Designing a nanobody against a bacterial glutaredoxin

The target was a bacterial glutaredoxin, a member of a family of small thiol-disulfide redox proteins.

Target sequence: MINNNSAIIVYSTSWCGPCASAKRLLKEKGFSFDEVDIEENGMTREDLYEKTGGRTVPQIVVDGKTIGGYNNLLELESDGMLIV

Starting nanobody: QVQLQESGGGLVQAGGSLRLSCAASGRTFSKYDFGWFRQAPGKEREFVAAIFIGGGGTKYVDSVKGRFTISRDNSKNTVYLEMNSLKPEDTAVYYCGAMSPTKINIYRPEEYDYWGQGTQVTVSS

Co-folded model of the target and the binder:
């Protein structure tokens, strides 16, 4: 369950469509999140893997646990797990 | 802003064990990577172990692999360093550091935004 007290980080790039979709879904549901643009911060895909366990963007980390990307967020929404 | 406080240091005989704790205060413990560093007199602060936020991935300096274990408990806002099979060369002040999610190089002390005050570990032969 993800709620408005959850600490959320989205690792992204500015050109990434699924990243934009993930951020939009979170915003539309009323969640706050931190965004880390991996290119602006000089983070390689291997650096992303070390931090999150995944090499693609987006990587969504909730309360210190990686839940995955946009498809994973959609699955949580469809299961009623995004509660503001 | 994160405030960090180490504890659990002390004097121990070679071959012994200690468990260090790093208690964090602040709202965003779960958003940081954490590292343990150590500093012996006259030496630079050196990397010991780190733990990443996203899945609990860990890194260790080669000299402690198999002997030390870093872990984190997000519910207690605490990072641990379990130290087994201690050797006299492990003697140092041990520091806990927190690295924000935009930082990359866990091996460099300059990348860490917050530090504790340190706890002394002394291993007698």
């Amino acid at each position: 369950m993800i709620n408005n007290n959850s600490a959320i980080i989205v690792y992204s790039t500015s050109w990434c469509g699924p990243c934009a979709s993930a951020k939009r879904l979170l915003k539309e549901k009323g969640f706050s999140f931190d965004e880390v643009d991996i290119e602006e911060n000089g983070m390689t895909r291997e650096d992303l893997y070390e931090k999150t366990g995944g090499r693609t963007v987006p990587q969504i980390v909730v309360d210190g646990k990686t839940i995955g990307g946009y498809n994973n967020l959609l699955e949580l929404e469809s299961d009623g797990m995004l509660i503001v | 802003q994160v405030q960090l406080q180490e504890s659990g240091g002390g004097l121990v005989q070679a071959g012994g064990s200690l468990r260090l704790s790093c208690a964090a205060s602040g709202r965003t413990f779960s958003k940081y990577d954490f590292g343990w560093f150590r500093q012996a007199p006259g030496k630079e602060r050196e990397f010991v172990a780190a733990i990443f936020i996203g899945g609990g991935g860990t890194k260790y300096v080669d000299s402690v692999k198999g002997r030390f274990t870093i872990s984190r408990d997000n519910s207690k806002n605490t990072v641990y360093l379990e130290m087994n099979s201690l050797k006299p060369e492990d003697t140092a002040v041990y520091y806990c550091g927190a690295m924000s999610p935009t930082k990359i190089n866990i091996y460099r002390p300059e990348e860490y935004d917050y530090w504790g005050q340190g706890t002394q570990v002394t291993v007698s032969s």

The site combined a strand surface, including I9, Y11, D34 and V61, with a helical stretch bearing D47, E50 and K51, and loop residues such as M43 and D63. The nanobody met it with all three CDR loops. Numbering runs sequentially along each chain, without an antibody scheme. Every structure here, and every verdict on whether binding rose, fell or held, was computed rather than measured. Each design was made from the best so far, the incumbent, and compared with it.

Design 1. F52N/I104N changed CDR2's F52, which lay against target E50 and K51, and CDR3's I104, which rested on target G42, M43 and D47. Predicted affinity decreased sharply, and the model could not place the nanobody reliably. Small polar amides probably could not replace the lost packing, although either change might have been responsible.

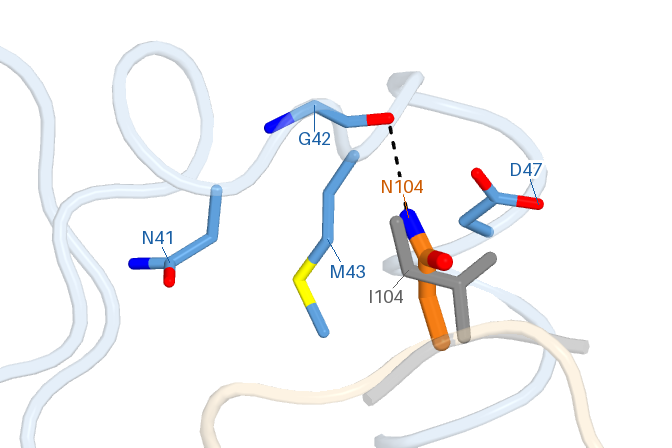
I104N beside target G42, M43 and D47, with the old side chain gray, the new one orange and target residues blue. Each close-up shows one of several predicted models, with close polar atoms joined by dashes; a bond that most other predictions lack is treated as absent in the text.

Design 2. F52Y/I104T altered the same ring over target E50 and K51 and the same isoleucine by target M43. Predicted affinity was about the same, so the starting design stayed. Y52 kept the ring's contacts, and T104 still reached target M43 and D47, though not G42. An aromatic ring and a branched side chain apparently preserved enough packing.

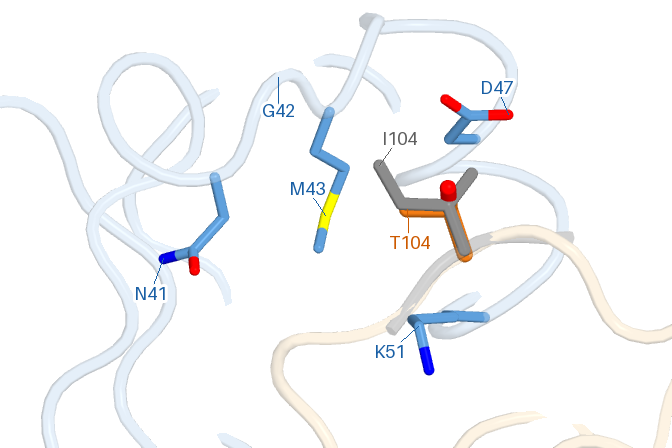
I104T with target G42, M43 and D47.

Design 3. I53P/E111D replaced CDR2's I53, which touched target Y11, and CDR3's E111, which had no consistent contact. The modelled interaction got weaker. P53 met target G64 instead of Y11, while D111 remained off the interface. Proline may have constrained the loop, but an indirect effect of D111 could not be excluded.

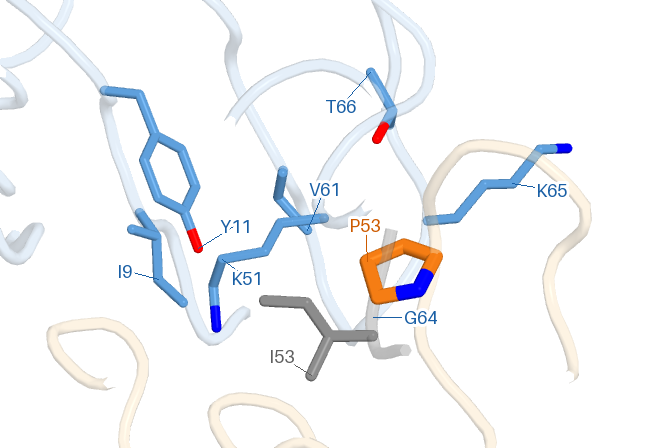
I53P with target Y11, V61 and G64.

Design 4. S30M/G55D changed CDR1's S30, which sat against target D63, and CDR2's G55, which only grazed target K51 and T66. By the model, this design was less likely to bind. M30 still met D63, D55 made only glancing contacts, and binder I53 gained target V61. These contacts did not explain the decline.

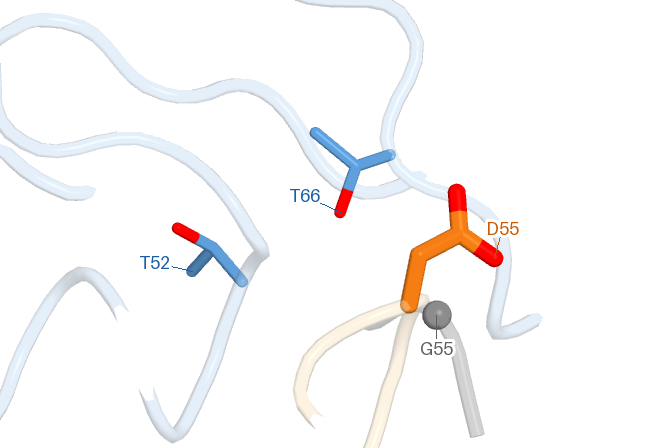
G55D with target T52 and T66.

Design 5. I53W/S100R enlarged binder I53, beside target Y11, and CDR3's S100, which brushed target K51. The modelled interface held level, and the incumbent stayed. W53 spread over target A7, I9, V61, D63 and G64, while R100 hardly engaged. New backbone hydrogen bonds formed elsewhere, but binder S30 and N74 lost target D63, so gains and losses may have cancelled.

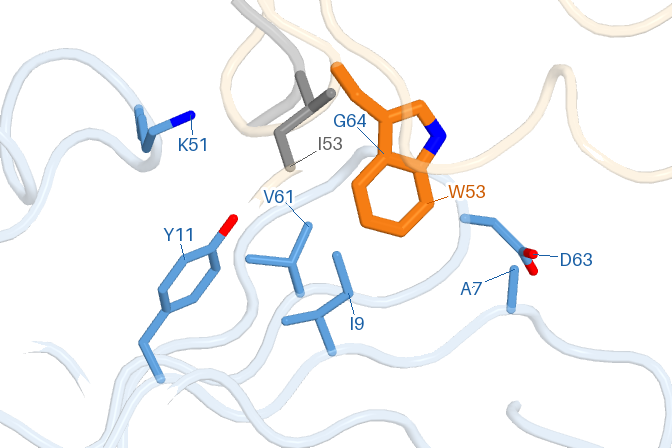
I53W with target A7, I9, V61, D63 and G64.

Design 6. F52Y/I53L changed the ring over target E50 and K51 and its neighbor, which touched target Y11. Predicted affinity increased, and this became the incumbent. Y52 kept its partners, L53 settled on target I9 and V61, and the backbone of binder P101 hydrogen-bonded to target Y11. Leucine plausibly suited those aliphatic strand residues, though neither change was tested alone.

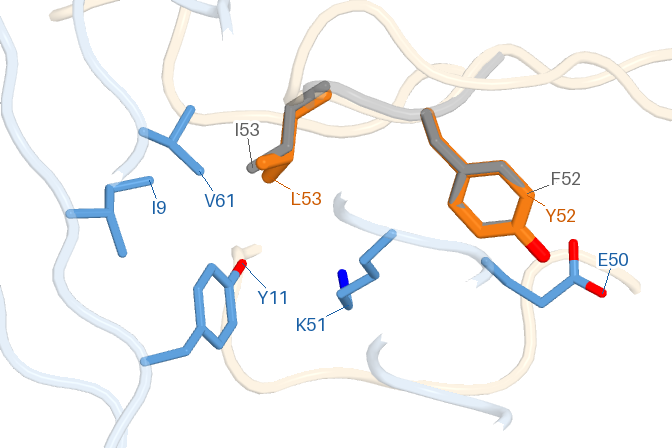
I53L and F52Y with target I9, Y11, E50, K51 and V61.

Design 7. K31E/G54L replaced CDR1's K31, which lay on target A7 and I9 and formed a salt bridge with D34, and CDR2's G54, whose backbone hydrogen-bonded to target G64 and T66. The modelled interface deteriorated badly. The nanobody shifted, and despite new backbone bonds elsewhere, those contacts were gone. E31 sat near the like-charged target D63, and L54 pressed against target T52, V61, G64 and K65. Repulsion and crowding could both have contributed.

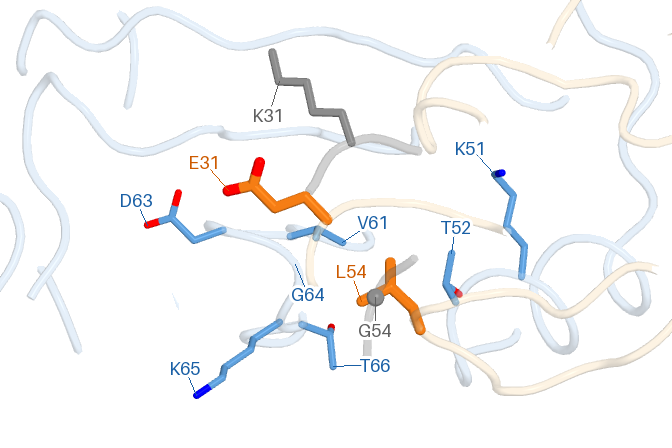
G54L and K31E with target T52, V61, D63, G64 and K65.

Design 8. S30D/G55Y changed binder S30, against target D63, and G55, then sharing a backbone hydrogen bond with target G64. Predicted affinity was essentially unchanged, and the pair was not kept. D30 bonded to G64 through its backbone but brought negative charge near D63. Y55 lay on target T52 and G53, while binder L53 traded target I9 for G64. The new contacts perhaps only offset the costs.

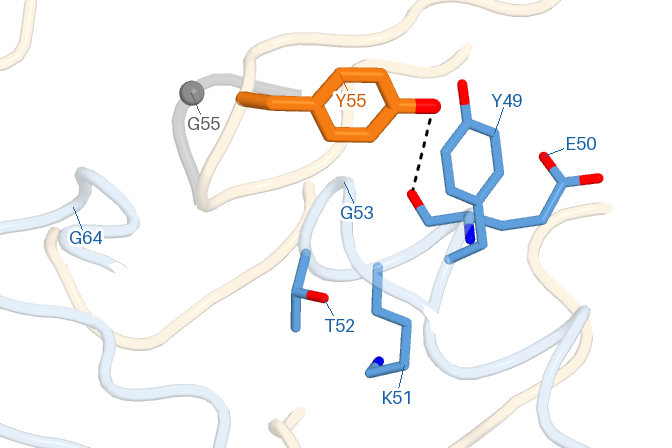
G55Y with target T52, G53 and G64.

Design 9. G57R replaced a CDR2 glycine that scarcely reached target E50. The modelled interaction got stronger, and the change was carried forward. R57 lay along target Y49 and E50, hydrogen-bonding to the first and forming a salt bridge with the second. This gain belonged to a single change, probably because a long, positive side chain could reach and complement the acidic helix surface.

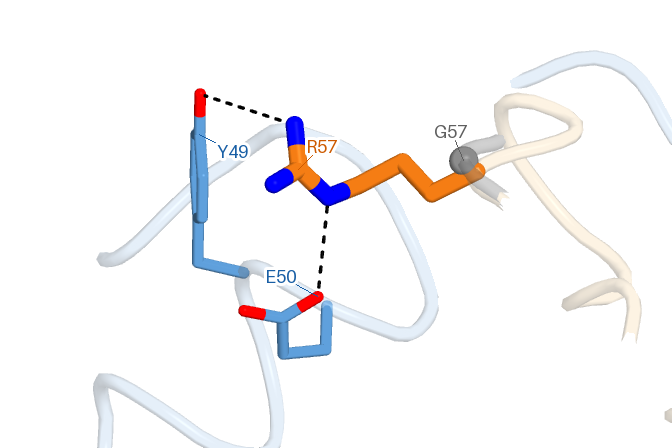
G57R with target Y49 and E50.

Design 10. Y52F/G54R changed binder Y52, over target E50 and K51, and G54, whose backbone then bonded to target K51 and T66. Predicted affinity was far lower. F52 kept only E50. R54 lay against target K51, T52 and G53 and bonded to the T52 backbone, but glycine's bonds disappeared, as did binder L53's contacts with target I9 and V61. Since phenylalanine had served in the starting design, the bulky arginine was the likelier cause.

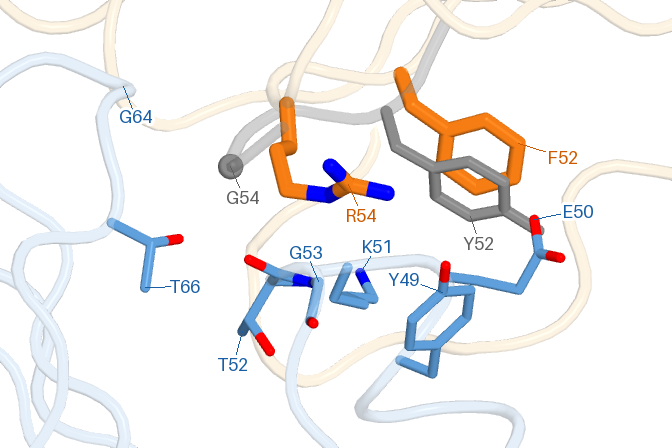
G54R and Y52F with target E50, K51, T52, G53 and T66.

Design 11. G54A/G55S changed binder G54, backbone-bonded to target K51 and T66, and G55, which skimmed target K51, T52 and T66. The modelled interface improved, giving a new incumbent. A54 kept the bonding to T66 and touched target V61. S55 rested on T52 and hydrogen-bonded to the backbones of target E50 and K51. Binder P101 also bonded to K51, although L53 left target I9 and V61. Together, the small side chains seemed to fill space while preserving close backbone pairing.

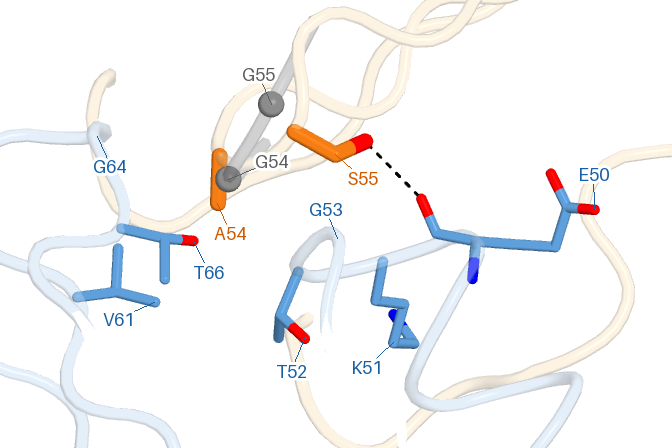
G54A and G55S with target E50, K51, T52, V61 and T66.

Design 12. A54E replaced the alanine that touched target V61 and bonded to T66. By the model, the nanobody became much less likely to bind. E54 hydrogen-bonded to target Y11 and met V61 and G64, but the T66 bonding vanished. Binder R57 also lost its packing with target Y49, and P101 its bond to target K51. This lone change suggested that the site had little room for a larger, charged side chain.

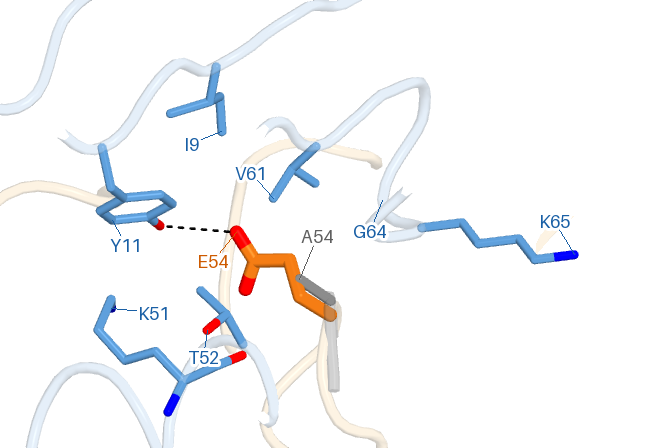
A54E with target Y11, V61 and G64.

Design 13. Y52F/S55G reverted binder Y52, over target E50 and K51, and S55, which engaged target E50, K51 and T52. Predicted affinity decreased. F52 kept both partners, whereas G55 retained only the backbone bond to K51, and binder P101 lost its own bond there. The contacts pointed toward the missing serine, without isolating it.

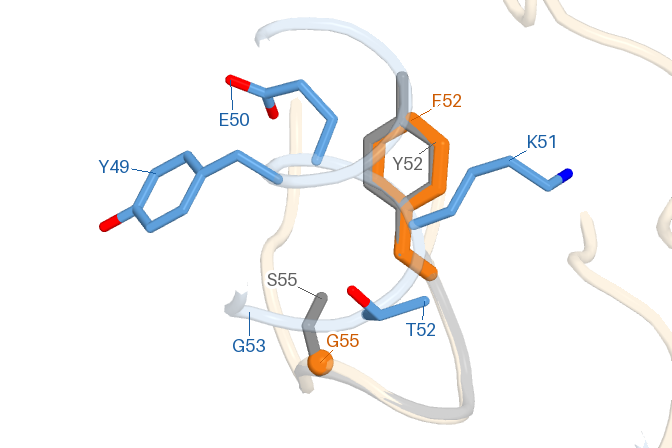
S55G and Y52F with target E50, K51 and T52.

Design 14. S30G/I104R changed binder S30, against target D63, and I104, on target G42, M43 and D47. The modelled interaction was about as strong as before, and the incumbent stood. G30 made a backbone bond with target G64. R104 kept isoleucine's packing, adding a salt bridge with D47 and a hydrogen bond to the G42 backbone. Such polar contacts may only have repaid the cost of displacing water.

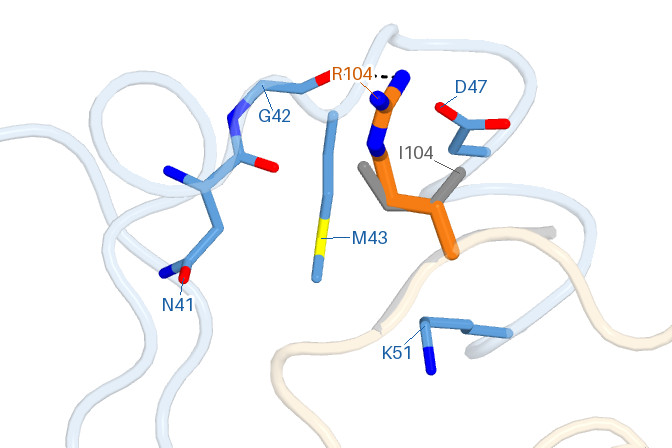
I104R with target G42, M43 and D47.

Design 15. D33W/I104Q replaced CDR1's D33, which formed a salt bridge with target K51, and I104, on target G42, M43 and D47. Predicted affinity fell steeply, and no trustworthy binding arrangement emerged. Position 104 had accepted threonine and arginine, so suspicion fell on exchanging the charge partner of K51 for a bulky ring, though glutamine was not cleared.

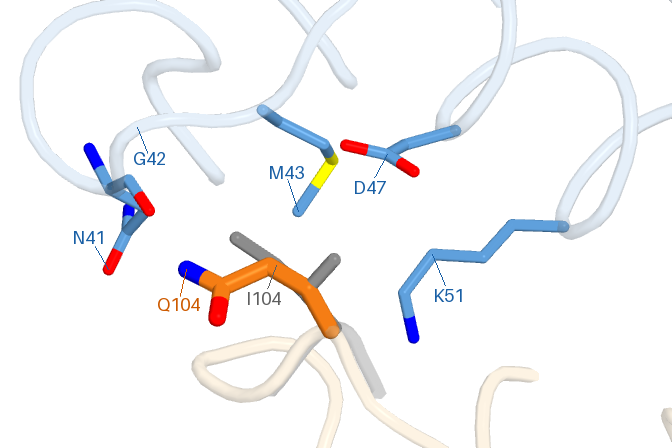
I104Q laid onto the earlier design's pose, with target G42, M43 and D47.

Design 16. A54Q/K103Y changed binder A54, at target V61 and T66, and CDR3's K103, whose backbone bonded to target K51. The modelled interaction got much weaker. Y103 preserved that bond. Q54 reached target Y11, V61 and G64 but kept only part of the bonding to T66. Crowding at position 54 again seemed likely, this time without a charge.

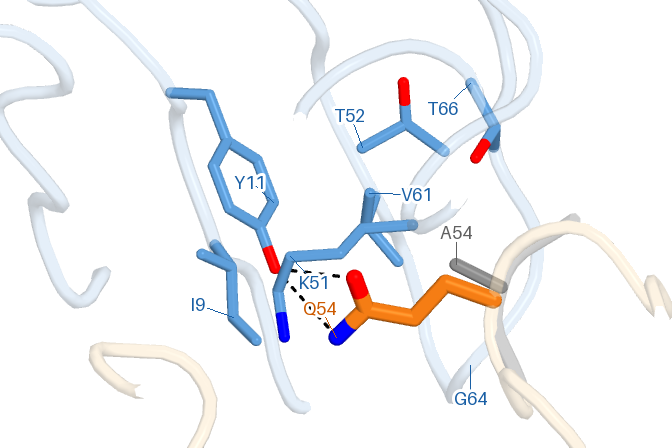
A54Q with target Y11, V61, G64 and T66.

Design 17. D33N/Y52P altered binder D33, salt-bridged to target K51, and Y52, which covered target E50 and K51. Predicted affinity was much lower, and the model found no dependable placement. Losing the charge and the ring together probably stripped support from K51, and proline may also have distorted CDR2.

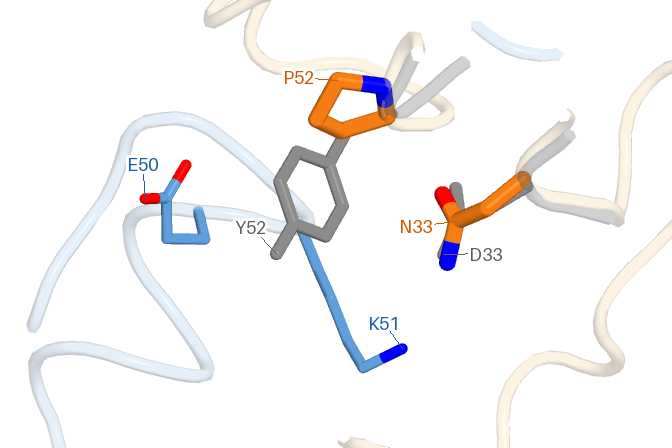
Y52P and D33N with target E50 and K51.

Design 18. A54N/I104R replaced binder A54, at target V61 and T66, and I104, on target G42, M43 and D47. The modelled interface deteriorated greatly. N54 kept V61, but its backbone bonded to target K51 instead of T66. Binder R57 lost its packing with target Y49, and P101 its bond to K51. R104 made the same contacts as in design 14, where it was tolerated, which implicated the asparagine.

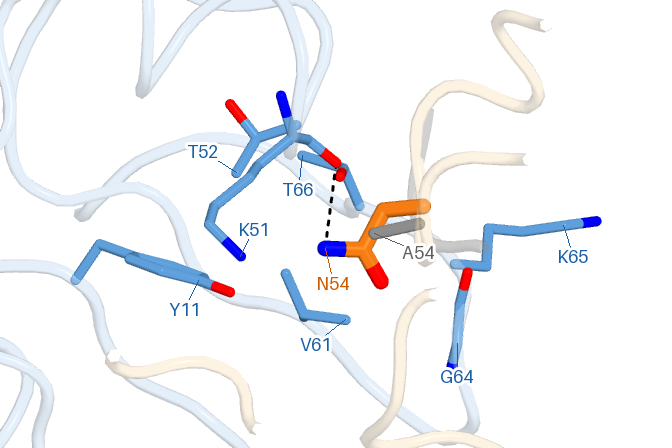
A54N with target K51, V61 and T66.

The best overall was design 11, carrying F52Y/I53L/G54A/G55S/G57R, all in CDR2. Its predicted affinity was far higher than the starting design's, and its interface was modelled with confidence.

Final nanobody: QVQLQESGGGLVQAGGSLRLSCAASGRTFSKYDFGWFRQAPGKEREFVAAIYLASGRTKYVDSVKGRFTISRDNSKNTVYLEMNSLKPEDTAVYYCGAMSPTKINIYRPEEYDYWGQGTQVTVSS

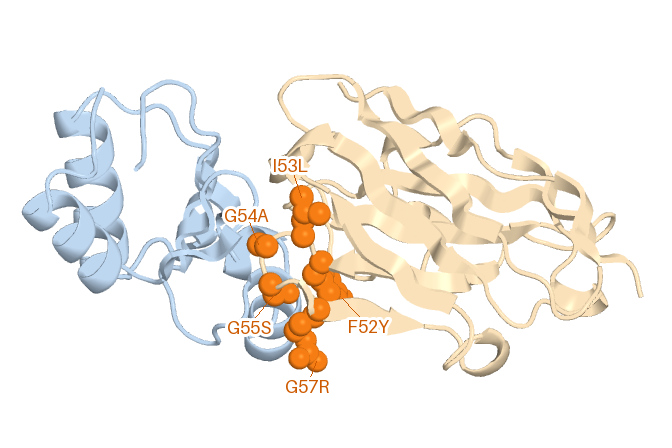
The final complex, with the target pale blue, the binder pale orange and side chains that differ from the start as orange spheres.

For this target, the predictions favor a binder that surrounds target E50 and K51. That means an aromatic ring at binder position 52, aspartate at 33 facing K51, and arginine at 57 joining binder K59 at E50. They favor alanine at 54, with its backbone paired to target T66, alongside serine at 55 bonding to the helix backbone. Lysine at 31 complements target D34, and binder P101, T102 and I104 supply CDR3 packing. Leucine at 53 came with a predicted gain, though its contacts did not persist. Positions 30 and 104 accepted several side chains without evident benefit.

Above all, the predictions argue against anything larger than alanine at 54, since every such residue tried accompanied a large drop in predicted affinity, even when it made new contacts. On the less certain evidence of paired changes, they also discourage proline at 52 or 53, losing the ring at 52, amides at 104, and removing or reversing the charges at 31 and 33.